# Mutating a minibinder against a DUF806 family protein

The target was a DUF806 family protein from Fructobacillus sp. CRL 2054.

Target sequence: MTALSNLYGLLDGHFDWVDNTYIKAIPDDAPNNSTFIFMRDSTQQLKDFGSNAFRSMQYDLEIQIYYSTESELDYDSVELNLMRFLISNGYVIETVRGRIQDPDTAQDYQTIIVGKTERGI

Starting binder: SRRRERLRDWLEQFAGADPSEIAYVLRLLDRASVEVKEILREIARELIEEGPPEDREFYEIVYRFLEARL

Predicted structure:
Amino acid sequence: MTALSNLYGLLDGHFDWVDNTYIKAIPDDAPNNSTFIFMRDSTQQLKDFGSNAFRSMQYDLEIQIYYSTESELDYDSVELNLMRFLISNGYVIETVRGRIQDPDTAQDYQTIIVGKTERGI
Amino acid sequence: SRRRERLRDWLEQFAGADPSEIAYVLRLLDRASVEVKEILREIARELIEEGPPEDREFYEIVYRFLEARL
Repeated sequence: MTALSNLYGLLDGHFDWVDNTYIKAIPDDAPNNSTFIFMRDSTQQLKDFGSNAFRSMQYDLEIQIYYSTESELDYDSVELNLMRFLISNGYVIETVRGRIQDPDTAQDYQTIIVGKTERGI
Repeated sequence: SRRRERLRDWLEQFAGADPSEIAYVLRLLDRASVEVKEILREIARELIEEGPPEDREFYEIVYRFLEARL
């Protein structure tokens, strides 16, 4: 199991304000009148380089929340709930970049970088 | 057009951005579709020529960046 697939399984279908959840790529036909979460790998680093072995991998995951162009959601409220949920599931919130409009779709979106160390060796 | 006017407003909002914000805007431009890149390049060119002189350096950065990717 990968870190990305674990995060997907955690988020997919969890929040009723999220219409779709995507991994790796946003579909070309994703409607801009939907609210969706997109996630992908950001960085993977080997950690704990001991003598001739490594003991863990640290990885960062990128989460983007795209809001419907017609959204009436309280962005601050739903983002806090998402971040609290991730923290309660062992993620660390590393970066919150700030909401900006996507120039292609006109949707507002937020980018959150999360970290979790995975012992897969 | 309505999209072109929205994209002009979108670009203009960053005119006073500091270097770290400019870097973030350039990353957004890099992933934009070819069509949006082309529109923003022409908007940047117009703003260099006809926009506020104090913002010219920003629009020159945007223009040069988009030229290199198109």

All structures and binding effects described here were computed, not measured.

## Round 1: L28I

The predicted verdict on L28I was much improved binding. In the binder's second helix, Leu28 had only grazed the target's Ile100 and Tyr109, whereas isoleucine settled against Ile100 and Pro103. Branching nearer the backbone probably fitted this nonpolar patch better. The mutant became the parent sequence.

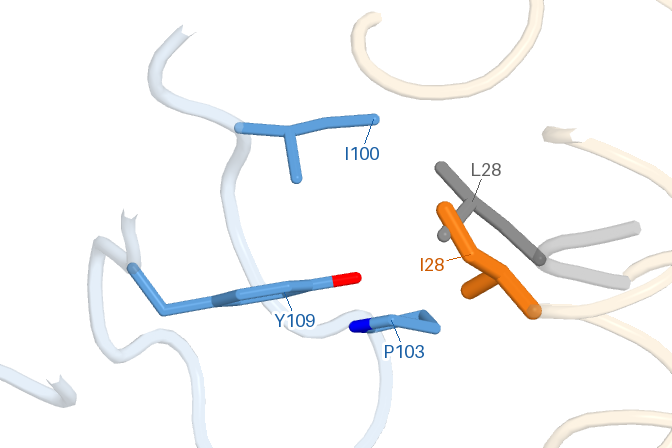
L28I beside target Ile100, Pro103 and Tyr109, with the old side chain gray, the new one orange and target residues blue. These views use one predicted model apiece and draw its polar contacts as dashes; the description keeps to bonds found in a majority of the models.

## Round 2: Y24H

Y24H appeared to impair binding in the prediction. Tyr24, also in helix 2, had leaned on the target's Arg97 and hydrogen-bonded to Thr111. The shorter histidine kept the packing but lost that bond with nothing in exchange, and binder Arg27 now sat near the similarly charged Arg97. Either could explain the decline. The parent sequence was kept.

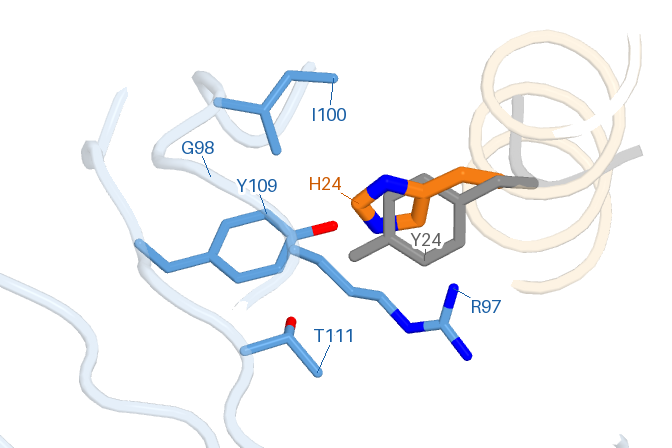
Y24H with target Arg97, Ile100 and Thr111.

## Round 3: L7S, I28D and V36T

With L7S, I28D and V36T, the binder was predicted to bind more readily, and this became the parent sequence. Asp28 traded nonpolar packing for a salt bridge to the target's Arg97 and hydrogen bonds to Gln64 and Tyr109, despite lying near Glu62. In helix 3, Thr36 hydrogen-bonded to target Asp104, which valine could only rest against. In helix 1, Ser7 gave up most of leucine's contact with Pro103.

The pose also shifted: binder Arg3 paired with Asp104, while Arg6 and Trp10 lost hydrogen bonds to target Gln101. The new polar contacts plausibly outweighed the losses, though no single mutation could be credited.

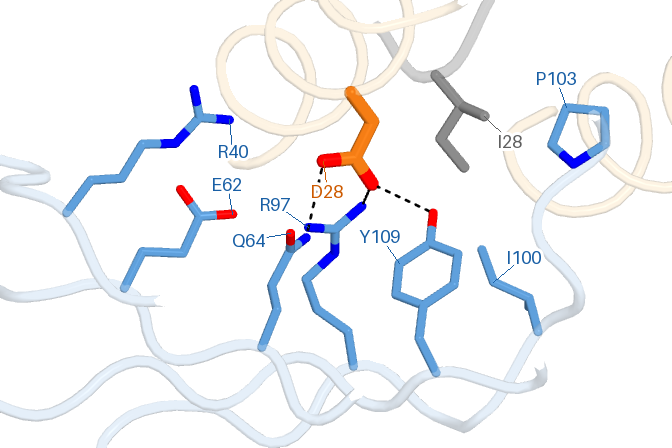
I28D with target Glu62, Gln64, Arg97 and Tyr109.

## Round 4: R3E and R27Q

For R3E with R27Q, the computed verdict was far worse binding. No reliable placement of the binder emerged. Arg3 had formed a salt bridge with target Asp104, and Arg27 with Glu62, along with a hydrogen bond to the Asp41 backbone. Removing these positive charges, and putting an acid where Asp104 might repel it, probably undid the docking. Neither mutation was kept.

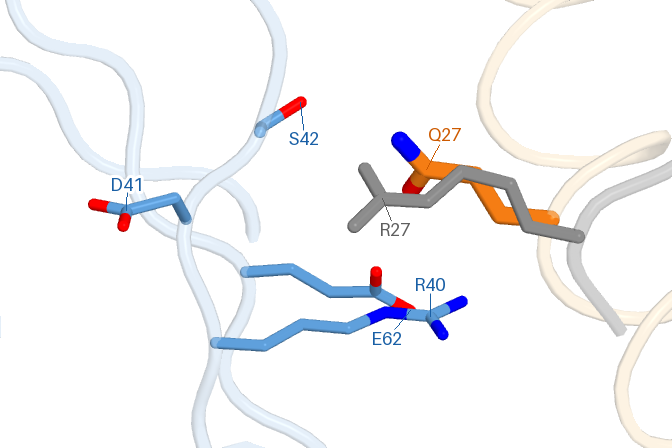
R27Q with target Arg40, Asp41, Ser42 and Glu62.

## Round 5: D28W and R31K

D28W with R31K appeared, in the model, to impair binding severely. The binder adopted a different pose, with Trp28 just brushing target Tyr22 and Lys31 finding no stable partner. Gone were Asp28's polar network and Arg31's hydrogen bonds to target Gln64 and Tyr66. Tryptophan may have been too bulky, and lysine lacks arginine's broad hydrogen-bonding head. The parent sequence stood.

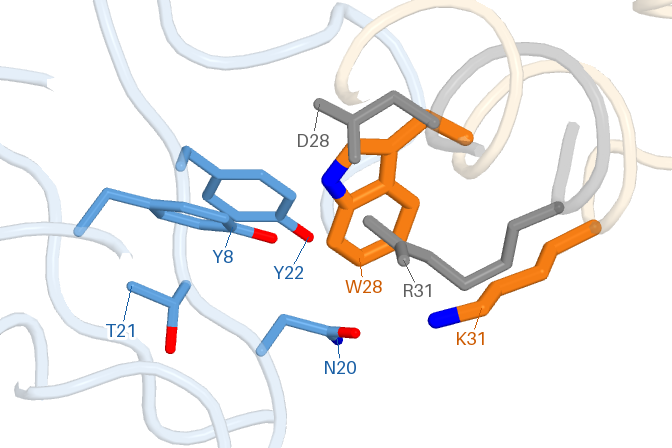
D28W and R31K near target Tyr8, Asn20, Thr21 and Tyr22, with the old binder laid onto the new pose.

## Round 6: W10F and A32F

Carrying W10F and A32F, the binder was expected to bind more readily. Phe10 preserved tryptophan's packing on the target's Ile100 and Pro103 but lost its hydrogen bond to Tyr109. In the loop after helix 2, Ala32 had scarcely reached Asp104, while Phe32 lay against Asp102 and Pro103. Binder Arg31 also gained a salt bridge to Asp102. Fuller coverage of this target segment probably helped, and both mutations entered the parent sequence.

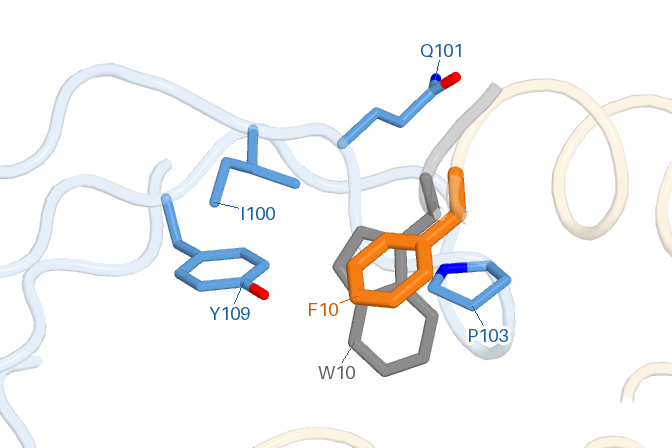
W10F with target Ile100, Pro103 and Tyr109.

## Round 7: F10K and Y24M

The modelled verdict on F10K with Y24M was much weaker binding. The binder had no dependable pose. Phe10 had covered target Ile100 and Pro103, a poor setting for lysine's charge, and Tyr24 had rested on Arg97 and Ile113. Either replacement could have been responsible, and both were dropped.

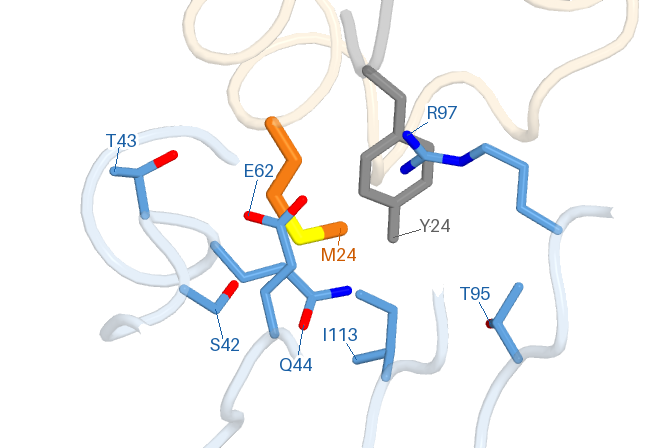
Y24M with target Thr95, Arg97 and Ile113.

## Round 8: E21K, A23L and Y24F

E21K, A23L and Y24F together appeared to weaken predicted binding. All lay in helix 2. Phe24 kept tyrosine's packing and added target Thr95, while position 23 made no lasting contact as alanine or leucine. The likeliest cost was at position 21, where lysine abolished glutamate's salt bridge to target Arg97. The parent sequence was unchanged.

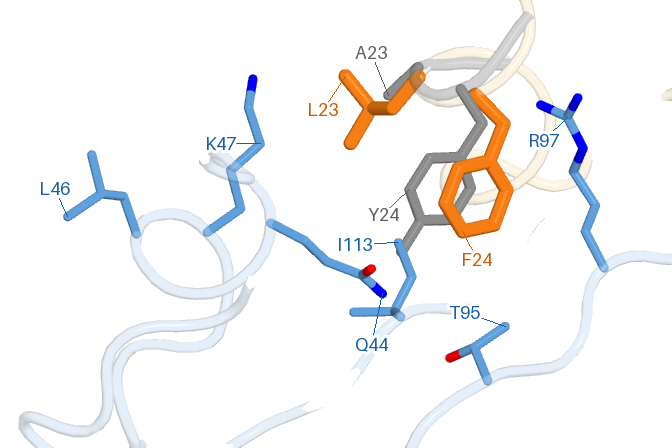
Y24F and A23L with target Leu46, Thr95, Arg97 and Ile113.

## Round 9: R6M, R27E and T36G

With R6M, R27E and T36G, the binder was predicted to bind far less readily. Glu27 hydrogen-bonded to target Thr43, but faced Glu62 with a like charge where arginine had made a salt bridge. Met6 kept some packing but lost arginine's hydrogen bond to the Pro103 backbone. Gly36 lost threonine's bond to Asp104 and may also have loosened its helix. All were discarded.

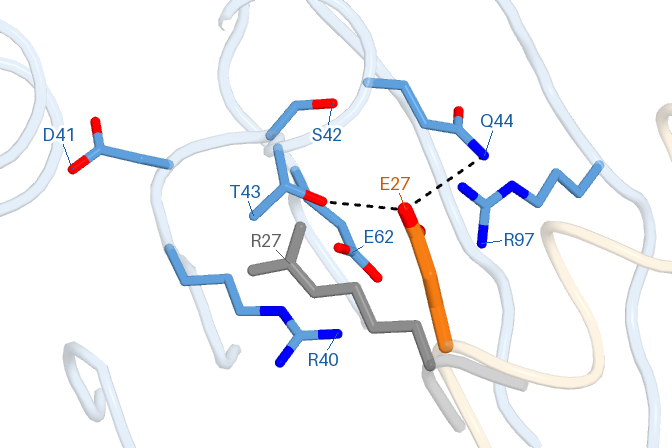
R27E with target Arg40, Thr43 and Glu62.

## Round 10: R2A

The computed verdict on R2A was essentially steady binding. Neither arginine nor alanine at the start of helix 1 engaged the target consistently, which would explain the indifference. The parent sequence kept Arg2.

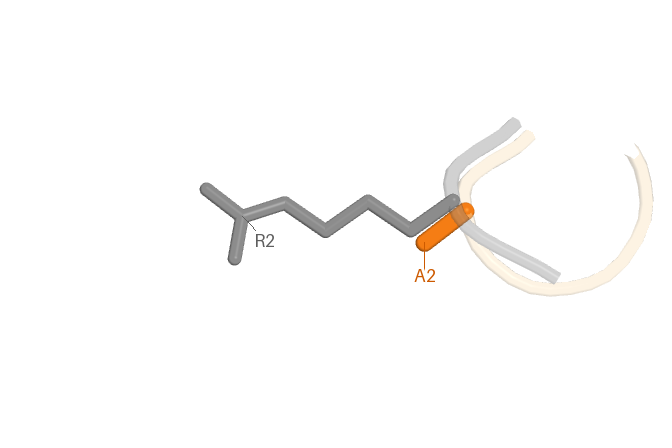
R2A, with no target residue close enough to be drawn.

## Round 11: F14H, R27M and F32Y

F14H, R27M and F32Y appeared to impair modelled binding greatly. His14 still packed against target Ile100, and Tyr32 kept phenylalanine's contacts while adding a hydrogen bond to Tyr109. Met27, however, retained only a backbone hydrogen bond to target Arg40. Losing the Glu62 salt bridge seemed the most likely cause, although it was not tested alone. None was carried forward.

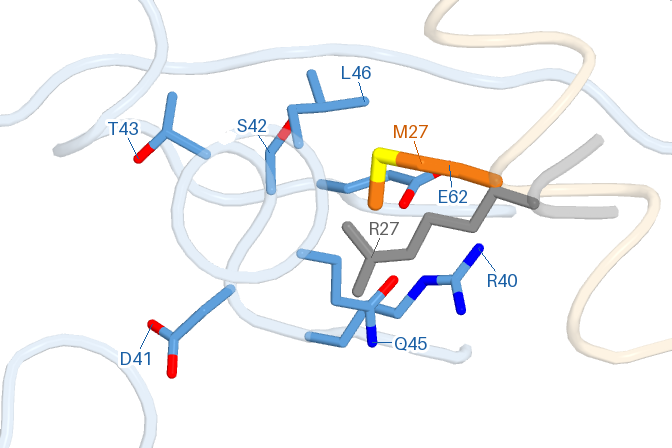
R27M with target Arg40, Asp41 and Glu62.

## Round 12: R6N, Q13I and R27K

Given R6N, Q13I and R27K, the binder was expected to bind much less readily. Lys27 reproduced arginine's contacts, including the salt bridge to target Glu62, and Ile13 packed on Ile100, which glutamine had hardly reached. Asn6 hydrogen-bonded to Gln101 but lost the Pro103 backbone bond and the Ala106 contact, and binder Arg31 slipped off Tyr66. These modest changes did not readily explain so large a drop. The parent sequence remained.

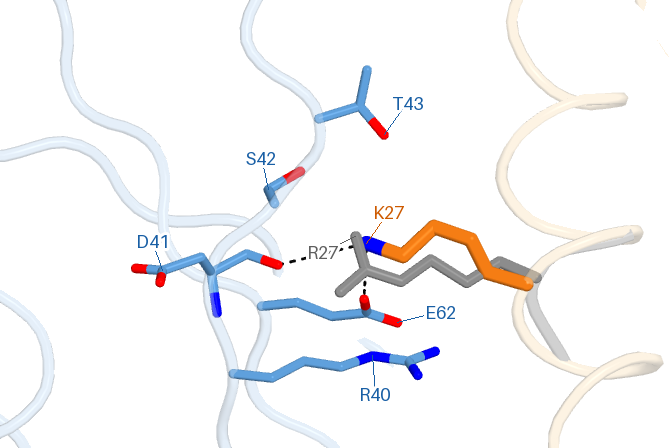
R27K with target Arg40, Asp41 and Glu62.

## Round 13: F10K, Y24E and D28F

For F10K, Y24E and D28F, the predicted verdict was far poorer binding, with no trustworthy pose. Lysine again replaced the ring covering target Ile100 and Pro103. Phe28 could not supply aspartate's hydrogen bonds to Gln64 and Tyr109, and Glu24 may have put a negative charge near Glu62. Their separate effects were unresolved, and the set was dropped.

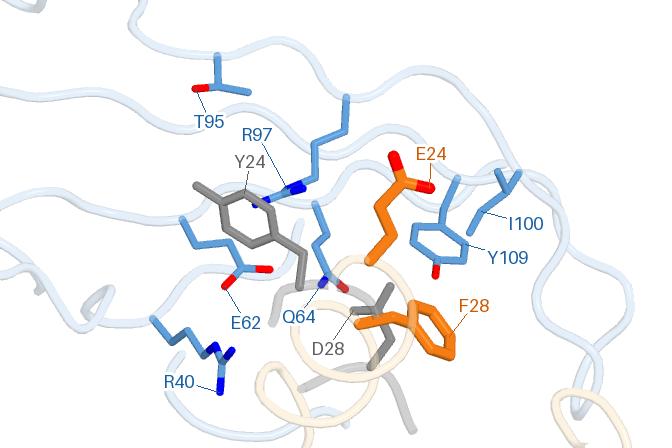
D28F and Y24E with target Glu62, Gln64, Arg97 and Tyr109.

## Round 14: Q13F and Y24S

Q13F with Y24S appeared to improve binding in the prediction. From helix 1, Phe13 covered the target's Gly98 and Ile100, where glutamine had made only glancing contact. Ser24 exchanged tyrosine's packing for hydrogen bonds to Glu62 and Arg97. Binder Phe14 also reached Arg97, and Arg27 swapped its hydrogen bond from the Asp41 backbone to Ser42. The small serine may have let the helices seat more closely, though the added ring could equally account for the gain. This became the parent sequence.

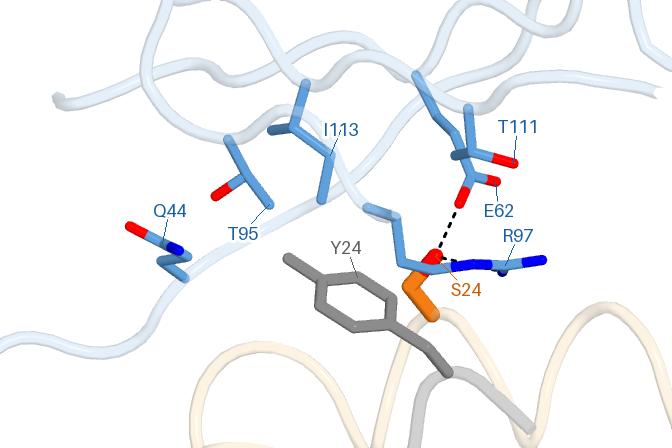
Y24S with target Glu62, Arg97 and Ile113.

## Round 15: S7A

With S7A, the binder was predicted to bind about as before. Serine and alanine both only skimmed target Pro103, so the hydroxyl apparently contributed little. Ser7 was retained.

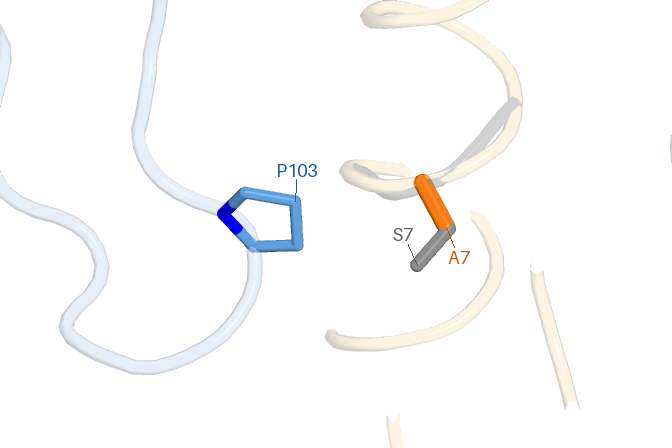
S7A beside target Pro103.

## Round 16: R6H, F14E and S24Y

The computed verdict on R6H, F14E and S24Y was weaker binding. Tyr24 packed broadly and hydrogen-bonded to target Ser42, but lost serine's bonds to Glu62 and Arg97. Glu14 gained a salt bridge to Arg97 while surrendering phenylalanine's packing there and on Ile100. His6 bonded to Gln101 instead of the Pro103 backbone, and binder Phe10 lost contact with Pro103. The new contacts apparently did not repay these losses, and the parent sequence stayed.

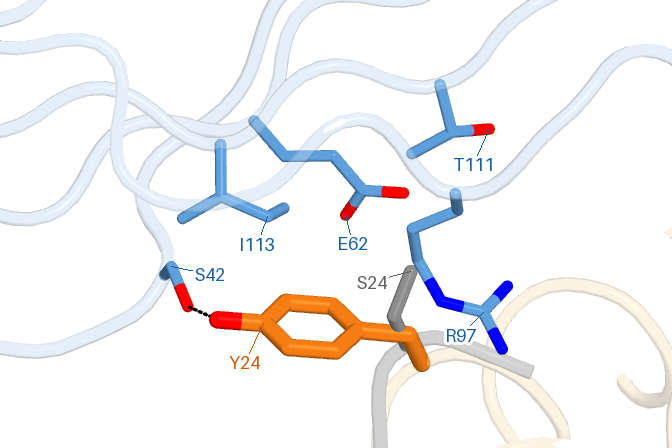
S24Y with target Ser42, Glu62, Arg97 and Ile113.

## The final design

The best design came from round 14 and carried L7S, W10F, Q13F, Y24S, L28D, A32F and V36T. It was predicted to bind far better than the starting binder, with a confidently modelled interface.

Final binder: SRRRERSRDFLEFFAGADPSEIASVLRDLDRFSVETKEILREIARELIEEGPPEDREFYEIVYRFLEARL

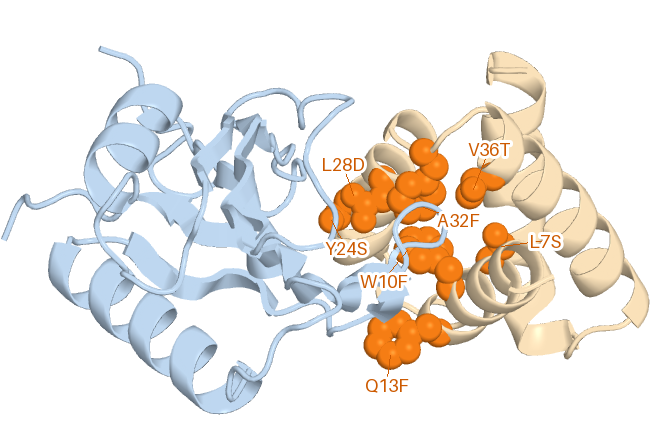
The final complex, with the target pale blue, the binder pale orange and side chains that differ from the start as orange spheres.

## What the target wants from a binder

The predictions favored nonpolar cover for the target's Ile100 and Pro103, supplied by phenylalanines at binder positions 10, 13, 14 and 32. Around that patch, they favored Arg6 bonding to the Pro103 backbone, and Arg3, Ser33 and Thr36 engaging target Asp104.

Against the target's strands, they favored a polar helix 2: Glu21 near Arg97, a small Ser24 bonding to Glu62 and Arg97, Arg27 paired with Glu62, Asp28 linking Arg40, Gln64, Arg97 and Tyr109, and Arg31 reaching Gln64, Tyr66 and Asp102. Binder position 2 tolerated alanine, as did position 7.

The predictions disfavored designs with lysine at binder position 10 or 21, an aromatic ring at 28, histidine at 24, or any tested replacement of Arg6 or Arg27. Most of those mutations came in combinations, so the evidence is firmer for the overall pattern than for any single residue.